Substitutions in a nanobody designed against a Paenibacillus DUF2653 protein

The starting design was a 118-residue nanobody modeled against a DUF2653 domain-containing protein from Paenibacillus.

Target: MRIQFDEQDIIDSVCVAIAARVNRGQVEGSEPQHVNDISLFFEETKGFSARGRLHYQEYFLNQQELIDAVALYLSAYYSFNAGRLLINLSWDEVAKKFSGEITVER

Starting design: QWQLVESGGGLVQAGGSLRLSCTASGFTVSDYNNGWYRQTAGNEREWVAFIYVSDLLAYADSVKGRFTISRDNAKNTVYLQMNSLKPEDTAVYYCATADTLTHRPISWGQGTPVTVSS

Modelled complex:
């Protein structure tokens, strides 16, 4: 099975991940609605990354952290098995849009 | 060689608590994703909890709010704190180390049995 994430899905994943990080890694009891100013980046040498702000403090996600954020979002809100998710991020230079494809393995 | 050794399983009454430990040798747990799985007779292994290399935590719906996964890097050990145990939590519990990119388990422990009585 393959799941397509548009840019907003990735932004939502970043919000959840930043909120969980400041909540000792836990989604439950975190406040993703308070994370704002999300930016996504792609650089040929560093790969994908993101930033966001929570309570006047900036947080940065490298590529591994962003991959984990997308996986966490699916496990937390859609009940997917965390051990079966392969995340592929993409940057479309023409559309200036980020996207993701998640392969759910058997 | 990589090894994972679970401990802390046993018999407990419903409503009780147990803490499972999974000690790794041959590799550093903080370099990988780690998870807990459980299996009942005649069924496939069920995912229970996951700690990502990024320290984010994920839980199966059936255990949210009751179970907590954690990692002690100094002891090279992953824990599963199980509270408010129910008879349906009865299973053999396995720890696993998983690949950072695919999240797929690549090494397993031998398992520790947990029985929750009514």
């Amino acid at each position: 099975m393959r799941i397509q994430f548009d840019e907003q899905d990735i932004i939502d994943s970043v919000c959840v991940a930043i909120a969980a990080r400041v909540n000792r890694g836990q989604v439950e009891g975190s406040e993703p609605q308070h994370v704002n100013d999300i930016s996504l980046f792609f650089e040929e040498t560093k790969g994908f990354s993101a930033r966001g702000r929570l309570h006047y403090q900036e947080y940065f996600l490298n590529q591994q952290e962003l991959i984990d954020a997308v996986a966490l979002y699916l496990s937390a809100y859609y009940s997917f098995n965390a051990g079966r998710l392969l995340i592929n991020l993409s940057w479309d230079e023409v559309a200036k849009k980020f996207s993701g494809e998640i392969t759910v393995e058997r | 060689q990589w090894q994972l050794v679970e401990s802390g399983g046993g018999l407990v009454q419903a409503g009780g608590s147990l803490r499972l430990s999974c000690t790794a040798s041959g590799f550093t747990v903080s370099d990988y994703n780690n998870g807990w799985y459980r299996q009942t007779a005649g069924n496939e292994r069920e995912w229970v909890a996951f700690i990502y290399v990024s320290d984010l935590l994920a839980y199966a719906d059936s255990v949210k709010g009751r179970f907590t996964i954690s990692r002690d890097n100094a002891k090279n050990t992953v824990y599963l704190q199980m509270n408010s145990l129910k008879p349906e939590d009865t299973a053999v519990y396995y720890c696993a180390t998983a690949d950072t990119l695919t999240h797929r388990p690549i090494s397993w422990g031998q398992g520790t049995p947990v029985t929750v009585s009514s």

The structures were computed rather than measured, so every effect on binding is a prediction too. Numbering is sequential along each chain and follows no antibody scheme.

The binder's CDR2 loop lay across the target's helices, with Tyr52 against target Asp68, Ala71 and Leu72, and Leu56 reaching target Ala17 and Ala20. In CDR3, His103 hydrogen-bonded to target Asp68 and the Leu85 backbone, while Arg104 formed a salt bridge with target Glu105. Framework residues Trp47, Asp61, Lys64 and Gly65 widened the footprint. Each design was made from, and compared with, the best one so far, called the reference.

1. With F50Y introduced, the binder's predicted affinity fell. In CDR2, Phe50 had rested against Ala82 in a target loop, and tyrosine kept that contact while also reaching Gly83. These contacts did not explain why adding a hydroxyl was unfavorable here.

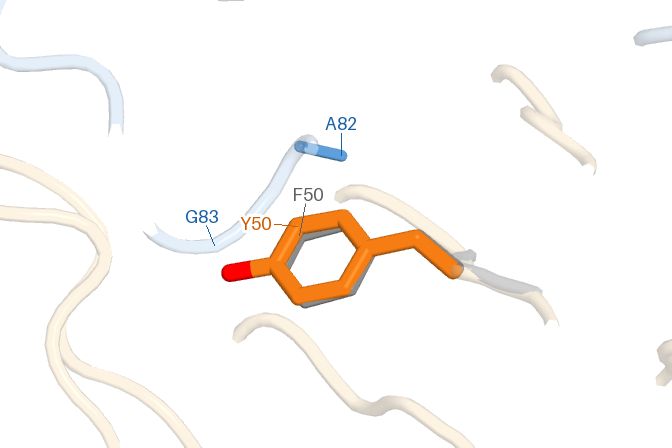
F50Y is shown with the old side chain in gray, the new one in orange, and target Ala82 and Gly83 in blue. In every panel, a dashed line is a polar contact in that particular model; the description keeps to bonds found in a majority of the models.

2. Y52Q+T102W rendered the modeled binder far less sticky toward the target. Binder Tyr52 had covered a helical patch and Thr102 had touched target Leu86, but the variant could not be placed reliably. Losing a ring in CDR2, adding a bulky one in CDR3, or both could have been responsible.

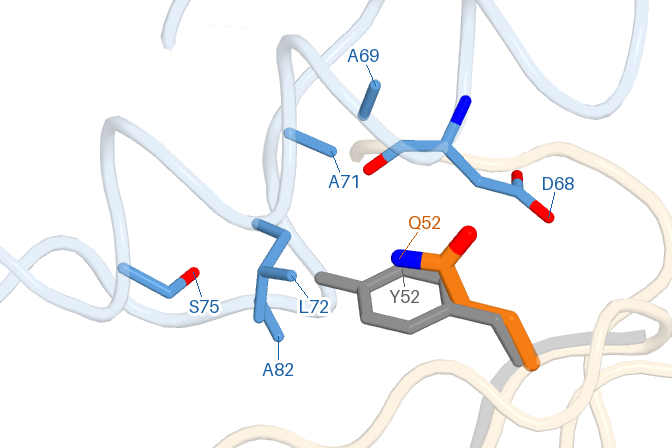
Y52Q is overlaid on the earlier pose, near target Asp68, Ala71 and Leu72.

3. The predicted effect of T102V, judged against the reference, was a reduction in binding. Threonine and valine are similar in shape, and both leaned on Leu86 in a target strand. The hydroxyl may have suited this spot better than a methyl, although the unchanged contact offered no explanation.

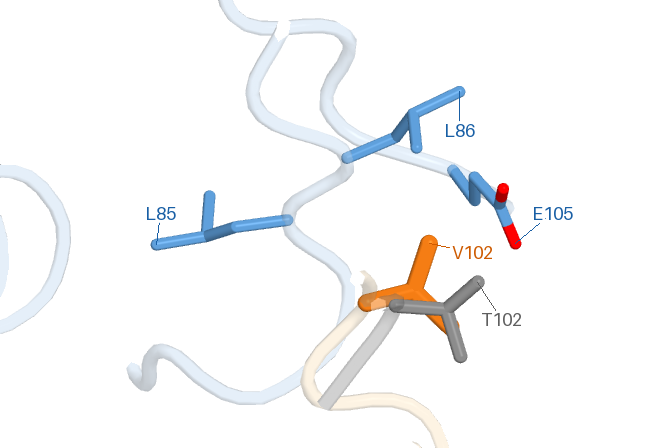
T102V is shown beside target Leu85, Leu86 and Glu105.

4. The A58F+T102M change seemed to hurt predicted binding badly. Ala58 in CDR2 had only grazed target Leu72 and Ser75, while binder Thr102 had met target Leu86. No dependable binding arrangement emerged. A phenyl ring may have crowded the helix, but its effect could not be separated from the methionine's.

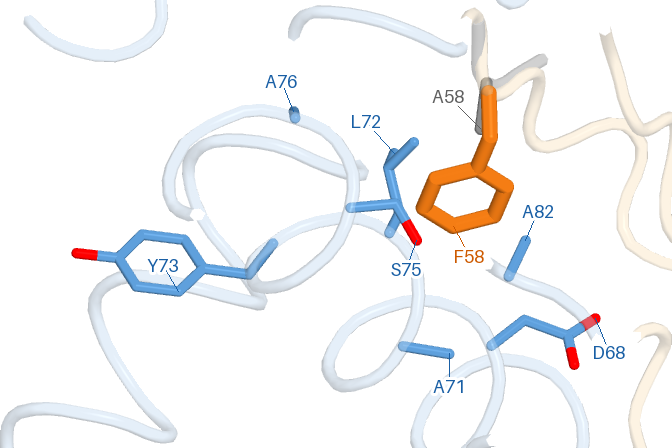
A58F is overlaid on the earlier pose, near target Leu72, Ser75 and Ala76.

5. V53W was modeled next, and it appeared to impair binding severely. Val53 in CDR2 had sat against Gln64 on a target helix, and with tryptophan the binder's position became uncertain. The much larger side chain probably did not fit there.

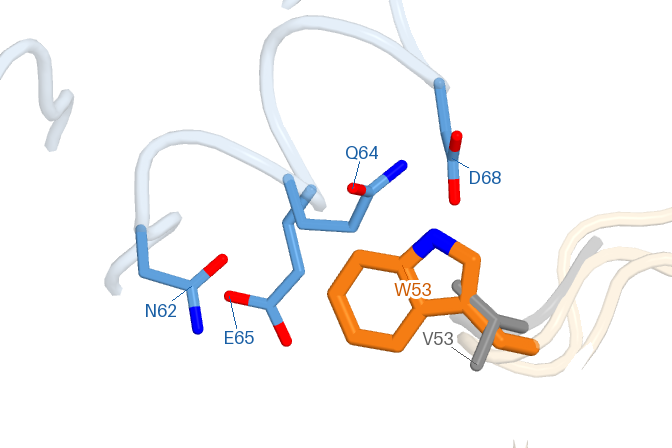
V53W is overlaid on the earlier pose, near target Asn62, Gln64, Glu65 and Asp68.

6. With Y52F+S54Y+L57A+T100I introduced, predicted affinity rose, and this design became the reference. In CDR2, Phe52 kept the ring contacts with target Asp68, Ala71 and Leu72. Tyr54 gave up serine's hydrogen bonds to target Asp68, bonded to Asn62 instead, and lay along Gln64 and Glu65. Ala57 lost leucine's packing but kept the backbone hydrogen bond with target Gly25, while binder Tyr59 newly engaged target Gln26. In CDR3, Ile100 added packing to an existing backbone bond with target Gln64. Binder Trp47, Val53 and Leu56 lost contact with target Ala82, Gln64 and Asp68, respectively. Better coverage around Gln64 may have helped, but no single substitution could be credited.

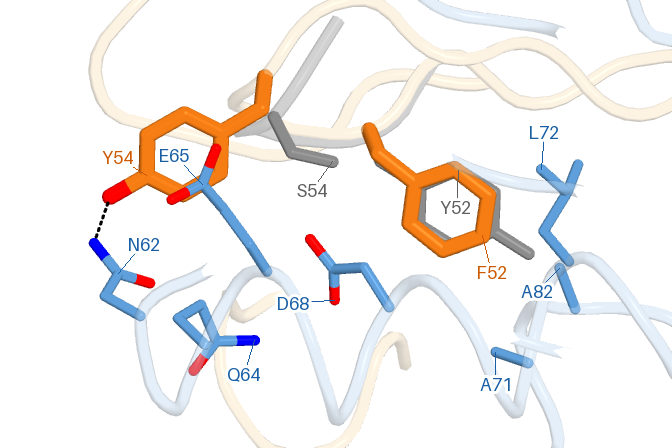
Y52F and S54Y are shown with target Asn62, Gln64, Glu65, Asp68, Ala71 and Leu72.

7. F52N made the binder much less sticky in the prediction. Binder Phe52 had covered target Asp68, Ala71 and Leu72, whereas the asparagine variant found no convincing placement. A small polar amide was probably a poor replacement for a ring against the nonpolar alanine and leucine.

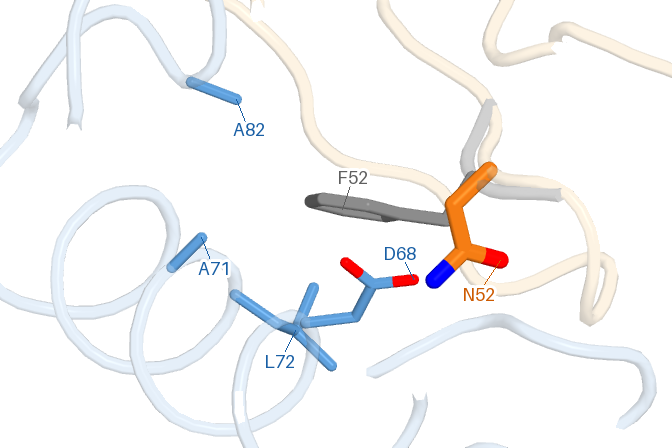
F52N is overlaid on the earlier pose, near target Asp68, Ala71, Leu72 and Ala82.

8. Against the reference, the computed effect of P105K was a large reduction in binding. Pro105 in CDR3 had only brushed target Gly83, yet lysine left the whole complex in doubt. Proline restricts the backbone, so it may have held neighboring binder His103 and Arg104 in position.

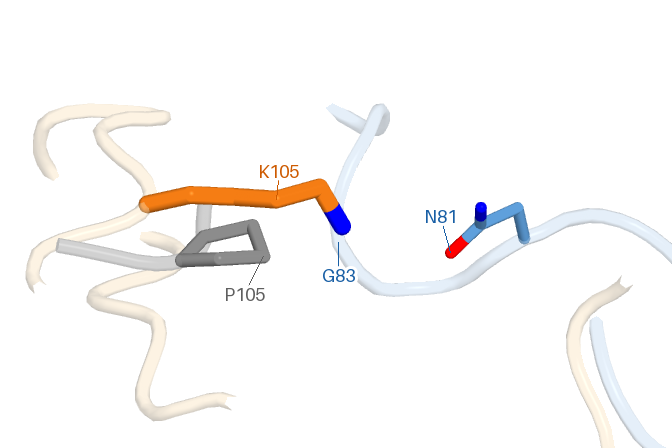
P105K is shown beside target Asn81 and Gly83.

9. The D55G change seemed to help predicted binding and was carried into the new reference. Asp55 in CDR2 had lightly touched target Arg24 and Gly25, and glycine merely skimmed Gly25, so contacts did not explain the gain. Glycine tolerates unusual backbone angles and may have eased the turn leading into binder Leu56.

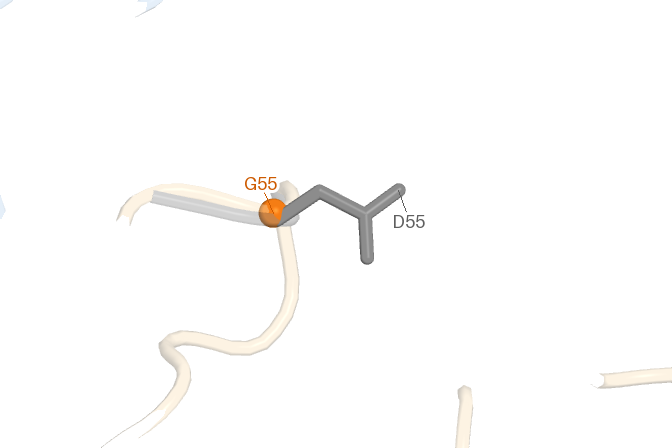
D55G is shown with no target residue close enough to be drawn.

10. Modeling Y54S, a return to the starting residue, suggested impaired binding. Binder Tyr54 had lain along target Gln64 and Glu65, but serine made no lasting contact, and binder Phe50 lost touch with target Gly83. This isolated reversal supported a role for tyrosine, probably through its reach and broad surface.

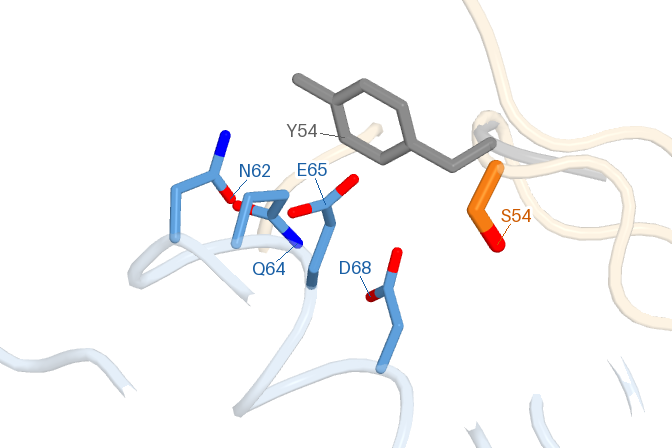
Y54S is shown with target Asn62, Gln64, Glu65 and Asp68.

11. With L56D introduced, predicted affinity fell sharply. Binder Leu56 had nestled among target Ala17, Ala20, Arg21, Gly25 and Leu72, and the aspartate variant had no trustworthy orientation. Burying a charge in this largely nonpolar site was probably costly, even with an arginine nearby.

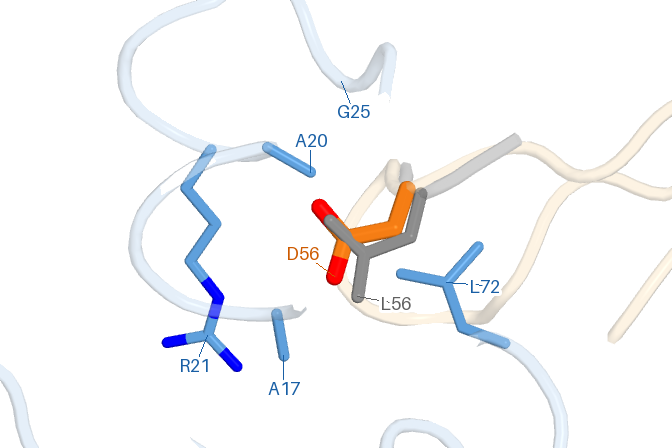
L56D is shown among target Ala17, Ala20, Arg21, Gly25 and Leu72.

12. F50Y+Y54H+A57H+I100H left the modeled binder far less sticky. The replaced residues had contacted the target at Ala82 and Gly83, at Gln64 and Glu65, and at Gly25, and no reliable complex remained to compare. The polar histidines may have fitted these patches poorly, but the cause could not be isolated.

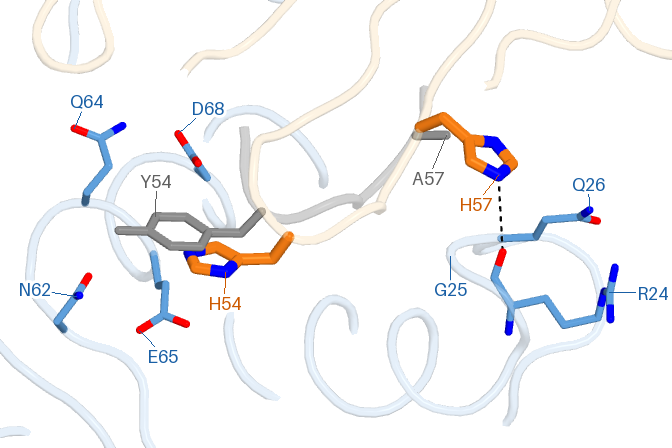
A57H and Y54H are shown with target Arg24, Gly25, Gln26, Asn62, Gln64 and Glu65.

13. The predicted effect of L56I+H103F was a steep loss of binding relative to the reference. Binder Leu56 had fitted between target helices, and binder His103 had linked target Asp68 to the Leu85 backbone. The variant's placement was uncertain. Isoleucine branches closer to the backbone and phenylalanine cannot make histidine's hydrogen bonds, so either could have mattered.

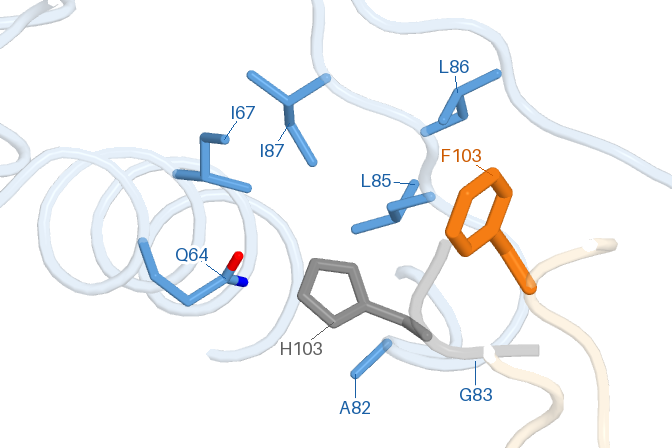
H103F is overlaid on the earlier pose, near target Gly83, Leu85, Leu86 and Ile87.

14. The N33Q+F50T change seemed to hurt computed binding greatly. In CDR1, Gln33 exchanged asparagine's faint contact with target Asp68 for faint ones with Ala82 and Gly83. Binder Thr50 kept target Ala82 but lost Gly83, while binder Trp47 regained Ala82. Removing the ring may have left a gap, though the glutamine could also have contributed.

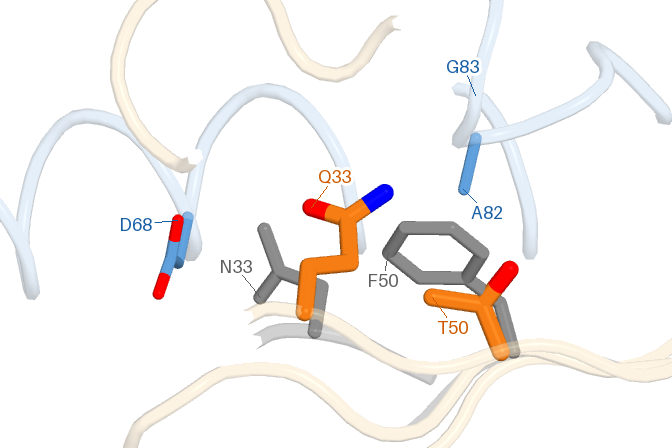
F50T and N33Q are shown with target Asp68, Ala82 and Gly83.

15. When F50S+G55N was modeled, it appeared to weaken binding drastically. Binder Phe50 had covered target Ala82 and Gly83, and binder Gly55 had skimmed target Gly25. The variant settled into no clear position. Lost aromatic packing and lost backbone freedom were both plausible causes.

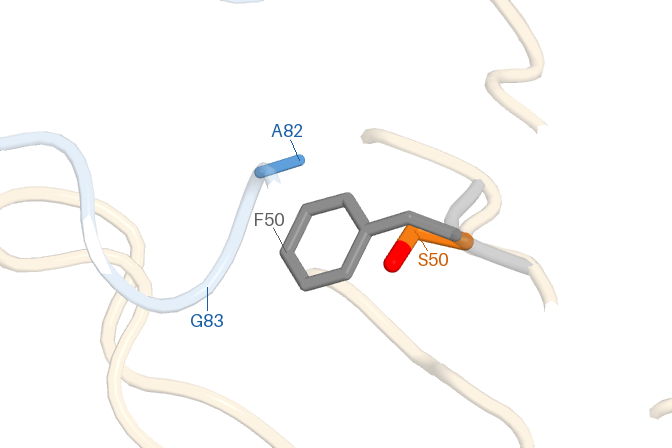
F50S is overlaid on the earlier pose, near target Ala82 and Gly83.

16. With H103L introduced, expected affinity dropped steeply. Binder His103 had rested on target Gly83 while hydrogen-bonding to Asp68 and the Leu85 backbone, and the leucine variant could not be positioned with confidence. Leucine offers bulk without polar side-chain atoms, which suggested that those bonds mattered.

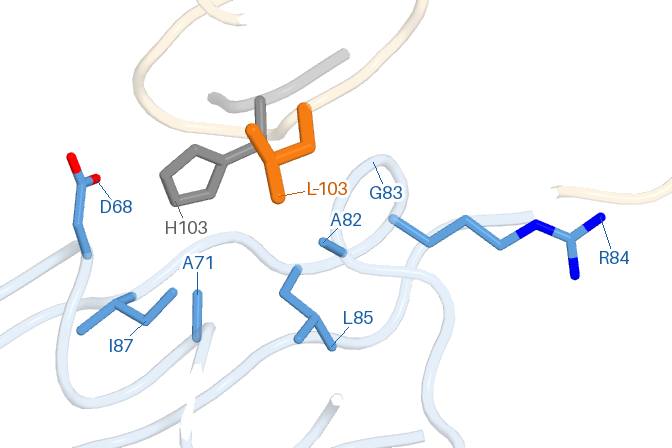
H103L is overlaid on the earlier pose, near target Asp68, Gly83 and Leu85.

17. F50R+Y54I rendered the binder far less sticky in the model. Binder Phe50 had met target Ala82 and Gly83, and binder Tyr54 had met target Gln64 and Glu65. The new contacts could not be established. Replacing either ring, with a flexible charged chain or a shorter branched one, may have spoiled the fit.

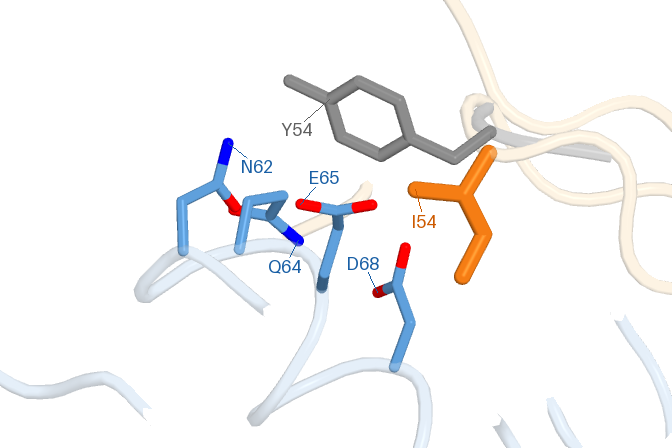
Y54I is overlaid on the earlier pose, near target Asn62, Gln64, Glu65 and Asp68.

18. The predicted effect of V29S+F50Y on binding was an improvement, making this design the reference. Neither valine nor serine at position 29 in CDR1 touched the target steadily. Binder Tyr50 kept phenylalanine's contacts with target Ala82 and Gly83, and binder Pro105 now pressed against Gly83. F50Y alone had been unfavorable in the starting design, so the gain could have reflected Ser29, the changed surroundings of Tyr50, or both.

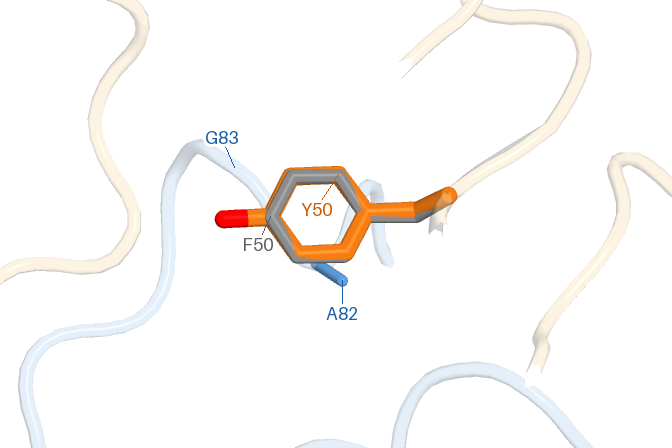
F50Y is shown beside target Ala82 and Gly83.

19. The A58I change seemed to hurt predicted binding severely. Where alanine had grazed the target helix, binder Ile58 pressed against Leu72, Ser75 and Ala76. Binder Leu56 gained contact with target Gly25, but binder Thr102 lost target Leu86. The added bulk may have shifted the binder, improving local contact at the expense of the overall fit.

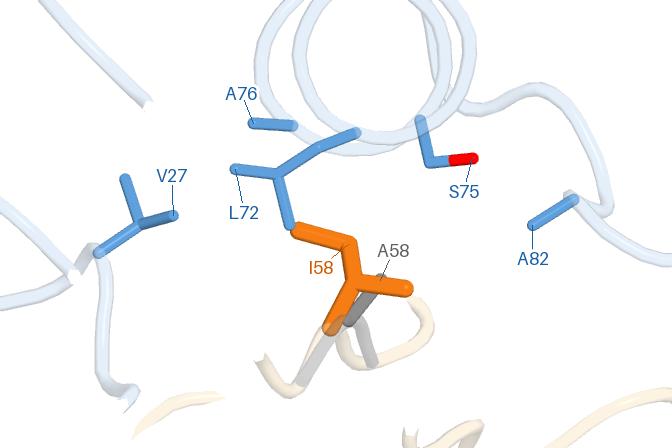
A58I is shown with target Val27, Leu72, Ser75, Ala76 and Ala82.

Design 18 was the best overall. It carried V29S+F50Y+Y52F+S54Y+D55G+L57A+T100I, had a confidently modeled interface, and was predicted to bind far better than the starting design.

Final design: QWQLVESGGGLVQAGGSLRLSCTASGFTSSDYNNGWYRQTAGNEREWVAYIFVYGLAAYADSVKGRFTISRDNAKNTVYLQMNSLKPEDTAVYYCATADILTHRPISWGQGTPVTVSS

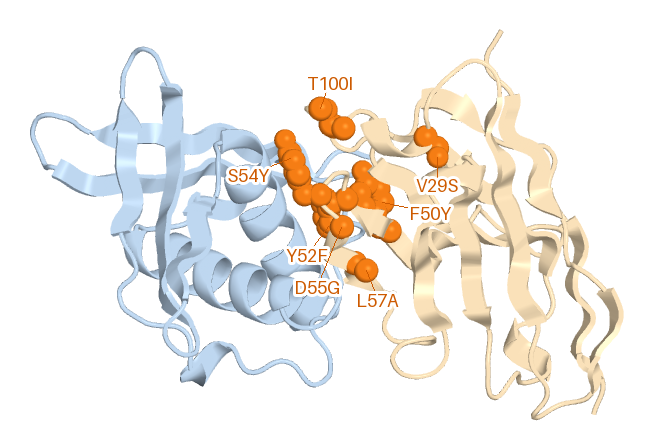
The final complex is shown with the target in pale blue, the binder in pale orange, and side chains that differ from the start as orange spheres.

For this target, the predictions favored a binder with aromatic and nonpolar CDR2 side chains against the helices: Phe52 over target Ala71 and Leu72, Tyr54 along target Gln64 and Glu65, and Leu56 beside target Ala17 and Ala20. They also favored glycine at binder position 55, a small residue at 58, and probably a ring at 50, where the choice between phenylalanine and tyrosine remained unsettled.

In CDR3, the predictions favored a hydrogen-bonding His103, with Thr102 and Pro105 preserved around it. The Arg104 salt bridge, the backbone bonds from binder positions 57 and 100, and the framework hydrogen bonds all appeared in both the starting and final models, although their individual worth was not tested.

The changes to avoid in the binder, according to these predictions, were small polar residues at 52 or 54, a negative charge at 56, extra bulk at 53 or 58, a nonpolar replacement for His103, and lysine in place of Pro105.